# Mutating a minibinder against a dioxygenase beta subunit

The target is the beta subunit of a bacterial ring-hydroxylating dioxygenase. Its binding site spans an arginine-rich helix, a short strand and the neighbouring loops.

Target sequence: MSTATLEQAALGEAELREVTGFIYQEARLADESRYADWEALWTDDGVYWVPRAEGHDPNTHVSHIYDNRTRIATRVRQLLTGYRYSQEPASPMRRLISNVEIGRTDDGYEVGSNFMLIETVVQSTHAMRIWAGRTTHRLRRTDEGLKMAYKKVVLVNGDEAIPNLAFLI

Starting minibinder, 64 residues: SPTYEELSPRDQTLVDVIAEAYKRGFSDDEVKDLVYIYSGGPPDPEEFERRYQMLLEVYRERQQ

The predicted pose of the binder on its target:
């Protein structure tokens, strides 16, 4: 098993702005509960994965999230409908993205980034909760621009029991 | 199959997911997706299928 560090690529300013702009757009759409627009970012073969620990294999370990494209659509529909009363209204939240590392791939980019997300739980205590971790995006260049083929989120406390989230992490 | 009351709290929650999803007009395939989602990405597809069918049977019996 390789734990290779994401290699930095030499990118021109416009390319760097485009790639980081995508990462910021993905975060903004999730933070603002714009779930249909967030879903539109995915390729048809997208995979959304939140393992319980780095190094896990989704075929042998339970994950918090492991969605193919069909389940991504179902998750979005569930979020759009307000499926669970305890999840309405959507929590105000905002995340910061930092430590962005970009590598080129054959058909796009692999991007590593850190995040810290602050949520106010308005459905109950109004307590502020902090979520933090590292995200790997795999972006594919398409005729419609960059799209997301893969999002992996490793949480700082990923091995703890967490509830199903009423937002996109 | 067990009754709803005989299920663990986790499995009772999953039957509730099935019931709410059908009430909201989700398709059969989407209901199965939601059970997978609320199960936390179970890795063994055959075990998931058996569990899903059991939960679905419990749901159907509660509808009678």
């Amino acid at each position: 098993m390789s734990t290779a560090t994401l290699e930095q690529a030499a990118l021109g300013e416009a390319e760097l702005r485009e790639v980081t702009g995508f990462i910021y757009q993905e975060a903004r759409l999730a933070d603002e509960s714009r779930y249909a627009d967030w879903e539109a970012l995915w390729t048809d073969d997208g995979v959304y994965w939140v393992p319980r620990a780095e190094g896990h294999d989704p075929n042998t370990h339970v994950s918090h999230i492991y969605d193919n494209r069909t389940r991504i659509a179902t998750r979005v529909r569930q979020l759009l409908t307000g499926y669970r009363y305890s999840q309405e209204p959507a929590s105000p939240m905002r995340r910061l993205i930092s430590n962005v590392e970009i590598g080129r791939t054959d058909d796009g980019y692999e991007v590593g980034s850190n995040f810290m997300l602050i949520e106010t739980v308005v459905q109950s205590t109004h307590a502020m909760r902090i979520w933090a971790g590292r995200t790997t995006h795999r972006l594919r260049r398409t005729d419609e621009g960059l799209k997301m083929a893969y999002k992996k989120v490793v949480l700082v406390n990923g091995d703890e029991a967490i509830p199903n989230l009423a937002f996109l992490i | 199959s067990p009754t709803y009351e005989e299920l663990s709290p986790r499995d009772q929650t999953l039957v509730d997911v099935i019931a709410e999803a059908y009430k909201r007009g989700f398709s059969d395939d989407e209901v199965k997706d939601l059970v997978y989602i609320y199960s936390g990405g179970p890795p063994d597809p055959e075990e998931f299928e058996r569990r899903y069918q059991m939960l679905l049977e419990v749901y159907r019996e509660r509808q009678q």

All structures and outcomes here are computed, and none has been confirmed by experiment. Each round mutates the parent, the best design so far. Residues belong to the binder unless marked as the target's.

## Arg24Glu + Glu30His

Arg24, in the first helix, rests on target Tyr83. Glu30, in the second, touches target Thr74 and forms a salt bridge with target Arg77. Is predicted binding enhanced by these mutations?

No, it is greatly diminished, with no reliable placement on the target. Losing the salt bridge may contribute, though neither mutation is tested alone.

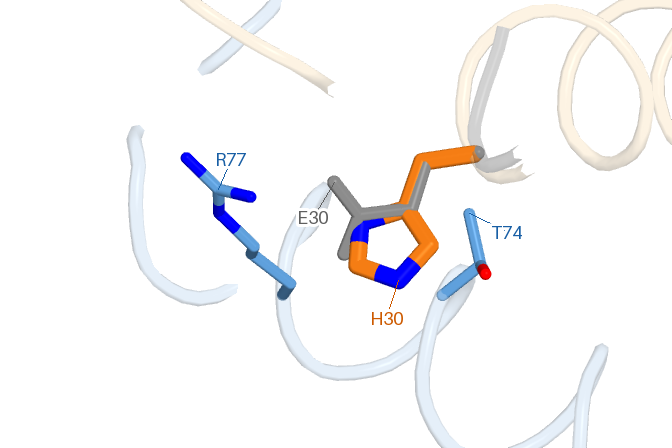
Glu30His overlaid on the parent's pose, with the old side chain gray, the new one orange, and target Thr74 and Arg77 blue. Each close-up shows one of several predicted models, with close polar atoms joined by dashes; some don't hold up in repeat predictions, and the text doesn't count them.

## Glu61Arg

Glu61, in the third helix, has no steady target contact. Is there any predicted binding penalty for reversing its charge?

None; it's a bonus, and this variant becomes the parent. Arg61 makes no steady contact either. Phe26 gains packing against target Thr81, but the link to the mutation is unclear.

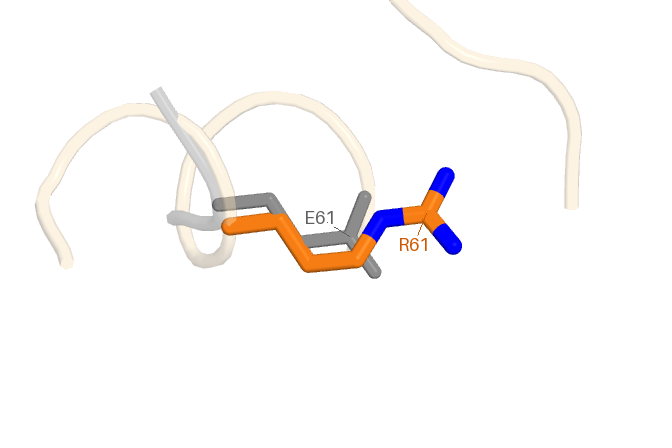
Glu61Arg, with no target residue close enough to draw.

## Ile37Val + Tyr38Arg

In the second helix, Ile37 lies against target Thr74 and Arg75. Tyr38 touches target Tyr85 and hydrogen-bonds to the backbone of target Arg84. Does the mutated binder attach better?

No, it is predicted to attach far less well, and its position becomes uncertain. Shortening Ile37 may loosen the packing, while Arg38 would bring positive charge near target Arg84.

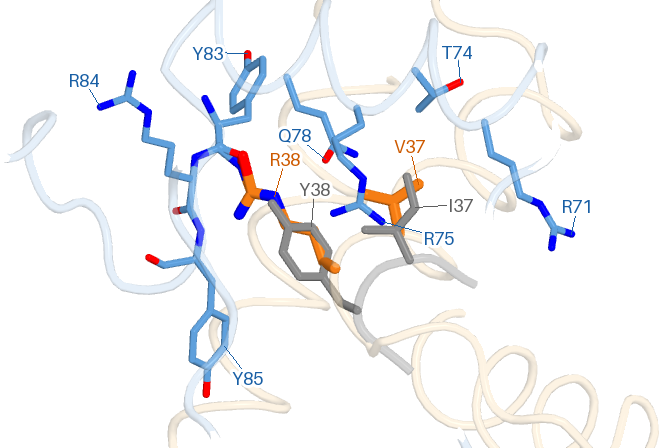
Ile37Val + Tyr38Arg, with target Thr74, Arg75, Arg84 and Tyr85.

## Phe26Tyr + Tyr36Ile

The loop residue Phe26 meets target Arg77 and Thr81, while Tyr36, in the second helix, leans on target Arg71. Is this variant expected to keep, gain or lose binding?

It is likely to lose a great deal, and no convincing complex emerges. The added hydroxyl may fit poorly, or target Arg71 may need an aromatic neighbour.

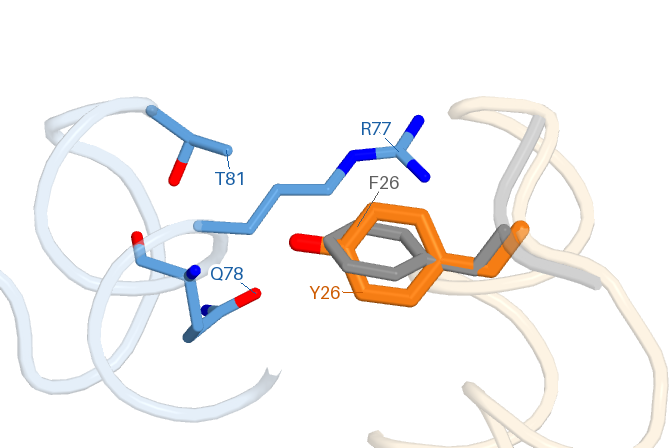
Phe26Tyr on the parent's pose, beside target Arg77, Gln78 and Thr81.

## Glu30Ser + Gly40Lys

Glu30 pairs with target Arg77, and the loop residue Gly40 shares a backbone hydrogen bond with target Ser63. What is the effect of replacing both?

Very unfavourable: predicted binding suffers, leaving no dependable pose. Serine cannot keep the salt bridge, and lysine may restrict or crowd the loop.

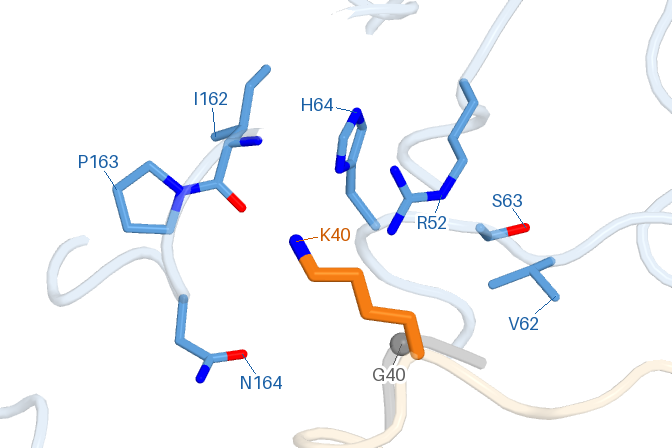
Gly40Lys on the parent's pose, near target Val62, Ser63 and His64.

## Arg24Lys + Leu34Lys

Arg24 touches target Tyr83, and Leu34, in the second helix, nestles against target Thr74 and Gln78. Do two lysines enhance binding?

No, modelled binding falls steeply and the binder cannot be placed with confidence. The first swap preserves charge, so burying a charge at position 34 is the likelier, though unproven, cause.

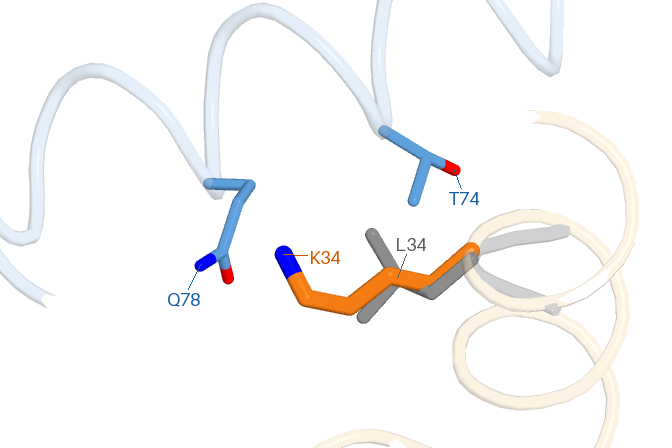
Leu34Lys on the parent's pose, with target Thr74 and Gln78.

## Asp33Lys

Asp33, in the second helix, sits against target Arg71 and hydrogen-bonds to target Thr74. Is there any binding penalty from lysine here?

Yes, a large predicted penalty, with no trustworthy pose. This single mutation probably sacrifices the hydrogen bond and sets a positive charge against the target's arginine.

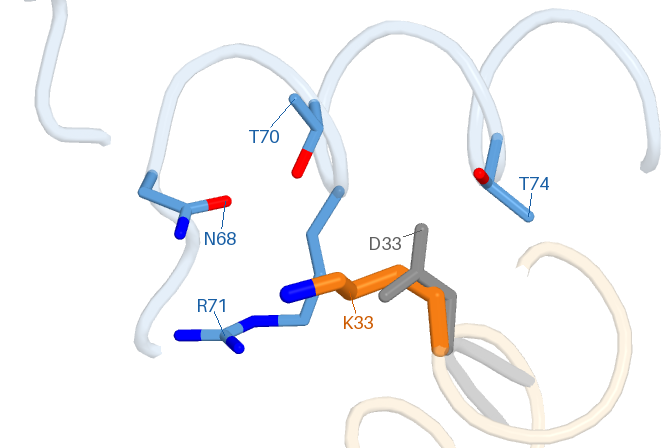
Asp33Lys on the parent's pose, near target Thr70, Arg71 and Thr74.

## Ile37Leu + Tyr38Phe

Ile37 contacts target Thr74 and Arg75, while Tyr38 engages target Arg84 and Tyr85. Does the binder attach better with these close chemical relatives?

No, it attaches far less well in the prediction, which settles on no clear arrangement. Leucine branches differently and phenylalanine lacks a hydroxyl, so exact shape, hydrogen bonding or both may matter.

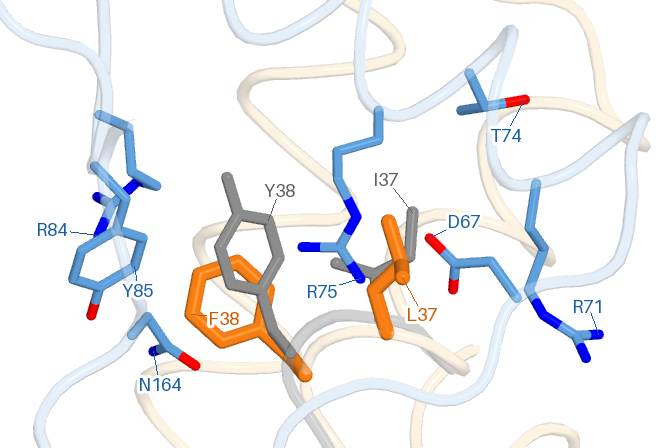
Ile37Leu + Tyr38Phe on the parent's pose, with target Thr74, Arg75, Arg84 and Tyr85.

## Leu34Phe

Leu34 fits against target Thr74 and Gln78. With phenylalanine there, should we expect binding to be kept, gained or lost?

A heavy loss is expected. The binder shifts, and Phe34 touches only target Gln78. Phe26, Glu30 and Asp33 lose packing against target Arg77, Thr74 and Arg71, respectively. The ring seems too bulky for this spot.

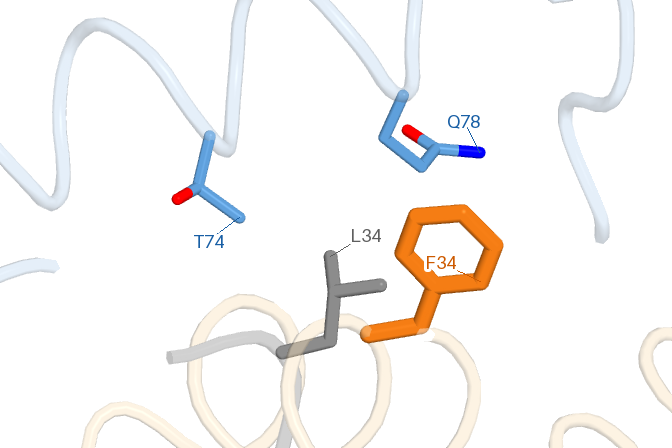
Leu34Phe, beside target Thr74 and Gln78.

## Gly41Ser

The loop residue Gly41 only grazes target His61, Val62, Ser63 and Tyr66. How does serine affect binding?

The effect is neutral: computed binding is about the same, so the parent stays. Ser41 touches target Ser63 and hydrogen-bonds to the backbone of target Tyr66. The first helix gains contacts with target Tyr83 and Arg84, while Phe26 leaves target Thr81. Extra contacts need not improve a design.

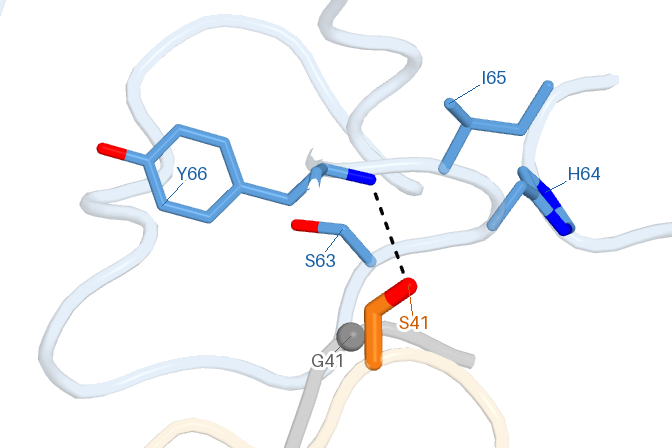
Gly41Ser, with target Ser63, His64, Ile65 and Tyr66.

## Arg10Glu + Gly41Ser

Arg10, in the first helix, has no lasting target contact, and Gly41 skims the surface around target Ser63. Is predicted binding enhanced by this pair?

Yes, it is enhanced, and both mutations join the parent. Ser41 again engages target Ser63 and Tyr66, while Glu10 finds no steady partner. Since serine alone is neutral, the gain appears to need Arg10Glu, perhaps through distant attraction to the target's arginines. Overall charge cannot be the whole story, as Glu61Arg helps too.

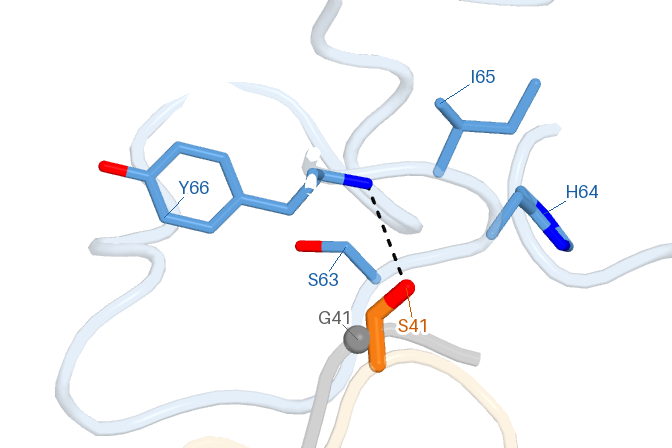
Gly41Ser in the double mutant, alongside target Ser63 through Tyr66.

## Ser1Gly + Met54Ala

Neither the terminal Ser1 nor Met54, in the third helix, consistently touches the target. Does trimming them carry a predicted binding penalty?

None, and no bonus either, so the parent stands. The new residues also lack steady contacts. Val17 gains a backbone hydrogen bond to target Tyr83 and Tyr38 meets target Arg84, without evident benefit.

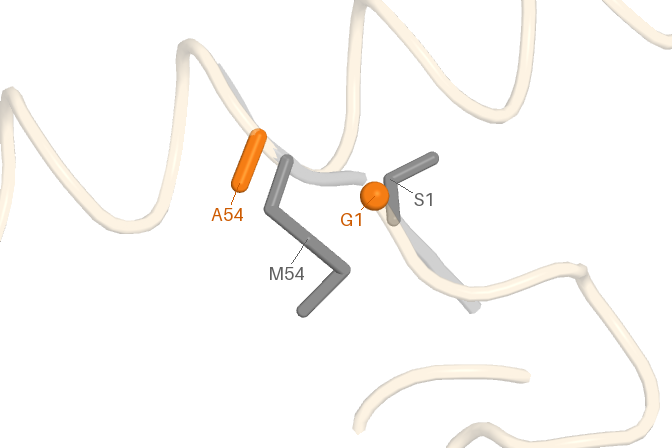
Ser1Gly + Met54Ala, with no target residue near enough to show.

## Val17Ser + Phe26Asn

Val17, in the first helix, rests on target Tyr85, and Phe26 now lies against target Arg77 and Gln78. Does the binder attach better with polar replacements?

No, it is predicted to attach less well. Ser17 hydrogen-bonds to target Arg84, which also gains a salt bridge with Glu20. However, Asn26 hardly reaches target Arg77, and Glu30 and Tyr38 lose target Thr74 and Leu165, respectively. The polar gains apparently fail to repay the lost packing.

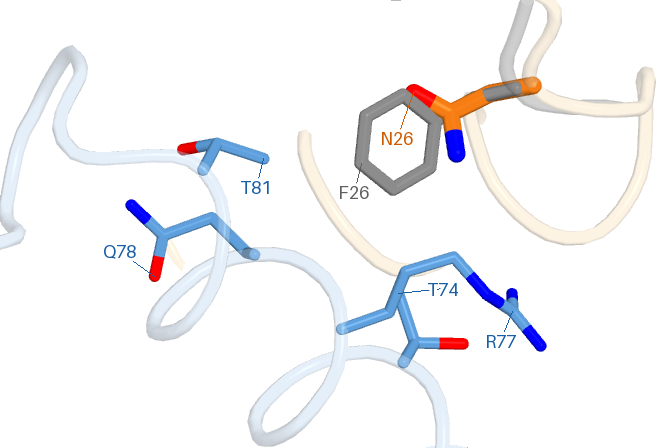
Phe26Asn, with target Thr74, Arg77, Gln78 and Thr81.

## Asp33Leu + Pro43Ser

Asp33 engages target Arg71 and Thr74, while the loop residue Pro43 lies along target Asn59 through Val62. Is this variant likely to keep, gain or lose binding?

It is expected to lose heavily, and its placement is unreliable. Like lysine, leucine lacks aspartate's negative charge and hydrogen-bond acceptors, a plausible shared cause. Removing proline may also loosen the loop.

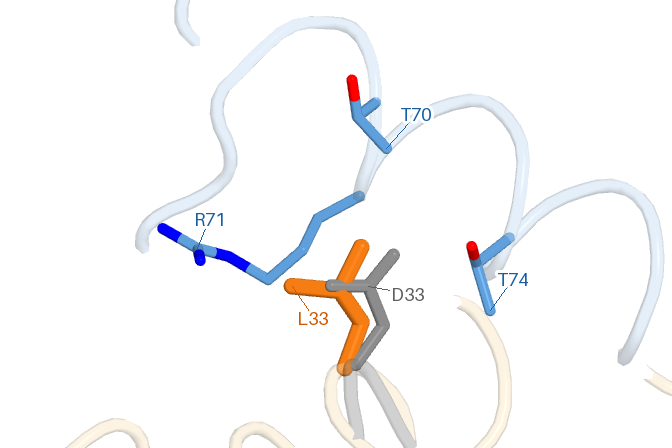
Asp33Leu on the parent's pose, beside target Thr70, Arg71 and Thr74.

## Ile37Trp + Ser41Gln

Ile37 now touches target Arg75 and Leu165, and Ser41 meets target Ser63 and Tyr66. What is the effect of enlarging both?

Strongly unfavourable: modelled binding suffers, with no credible pose. Either larger side chain could push the surfaces apart.

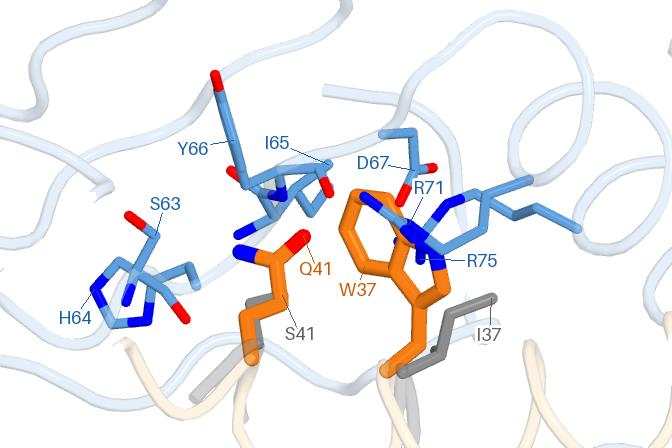
Ile37Trp + Ser41Gln on the parent's pose, near target Ser63, Tyr66, Arg71 and Arg75.

## Asp29Glu + Asp44Asn

Asp29, in the second helix, and Asp44, in the following loop, have no stable target partners. Do these mutations enhance binding?

Yes, predicted binding is enhanced, making this the new parent. Neither new residue steadily touches the target. Glu20 gains a salt bridge with target Arg84, Phe26 leaves target Gln78, and Tyr38 trades target Leu165 for target Gln78. The benefit looks indirect and cannot be assigned to either mutation.

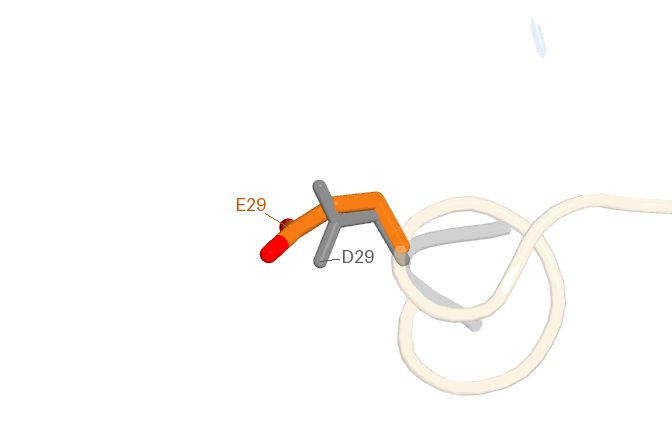
Asp29Glu, with no target residue within drawing range.

## Phe26Glu + Ile37His

Phe26 presses against target Arg77 and Thr81, and Ile37 against target Arg71 and Arg75. Is there any binding penalty from these swaps?

Yes, a severe computed penalty, and the complex becomes uncertain. Both replacements are more polar, suggesting that these arginines favour nonpolar packing along their side chains.

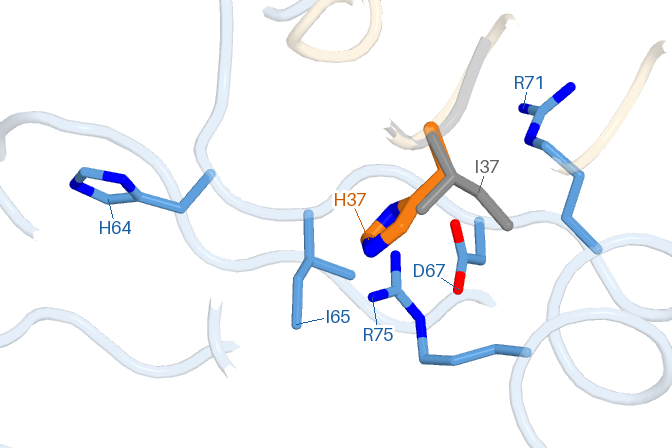
Ile37His on the parent's pose, with target Asp67, Arg71 and Arg75.

## What the target wants

The best design carries Arg10Glu + Asp29Glu + Gly41Ser + Asp44Asn + Glu61Arg. It is predicted to bind far better than the start, with a confidently modelled interface.

Final sequence: SPTYEELSPEDQTLVDVIAEAYKRGFSDEEVKDLVYIYSGSPPNPEEFERRYQMLLEVYRRRQQ

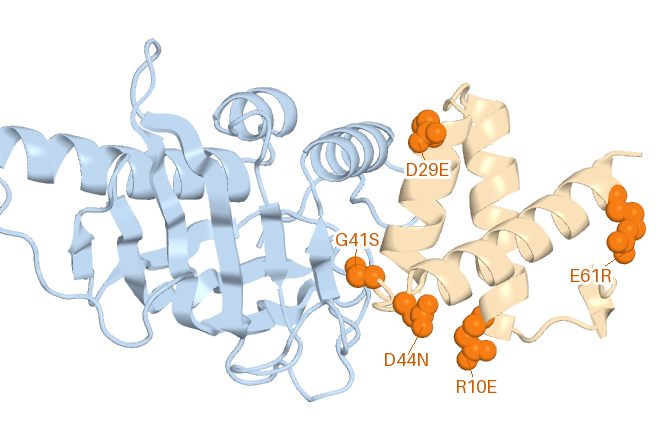
The final complex, with the target pale blue, the binder pale orange and the mutated side chains as orange spheres.

The predictions favour a second helix that combines acidic residues with closely fitted packing. Glu30 pairs with target Arg77, and Asp33 hydrogen-bonds to target Thr74 beside target Arg71. Medium-sized aliphatic side chains suit positions 34 and 37, flanked by aromatics at 26, 36 and 38. The evidence is most direct for Asp33 and Leu34, each mutated alone.

In the following loop, the favoured design uses small residues, Gly40 and Ser41, to hydrogen-bond to the target's backbone, with Pro43 packing beyond them. From the first helix, Glu20 pairs with target Arg84 and Arg24 rests on target Tyr83.

The predictions argue against positive charge at 33 and extra bulk at 34. Less directly, they discourage removing the acid at 30, making 26 polar, or reshaping 37 and 38. Every improvement preserves these core residues and includes a mutation outside the steady interface, whose effect the contacts do not fully explain.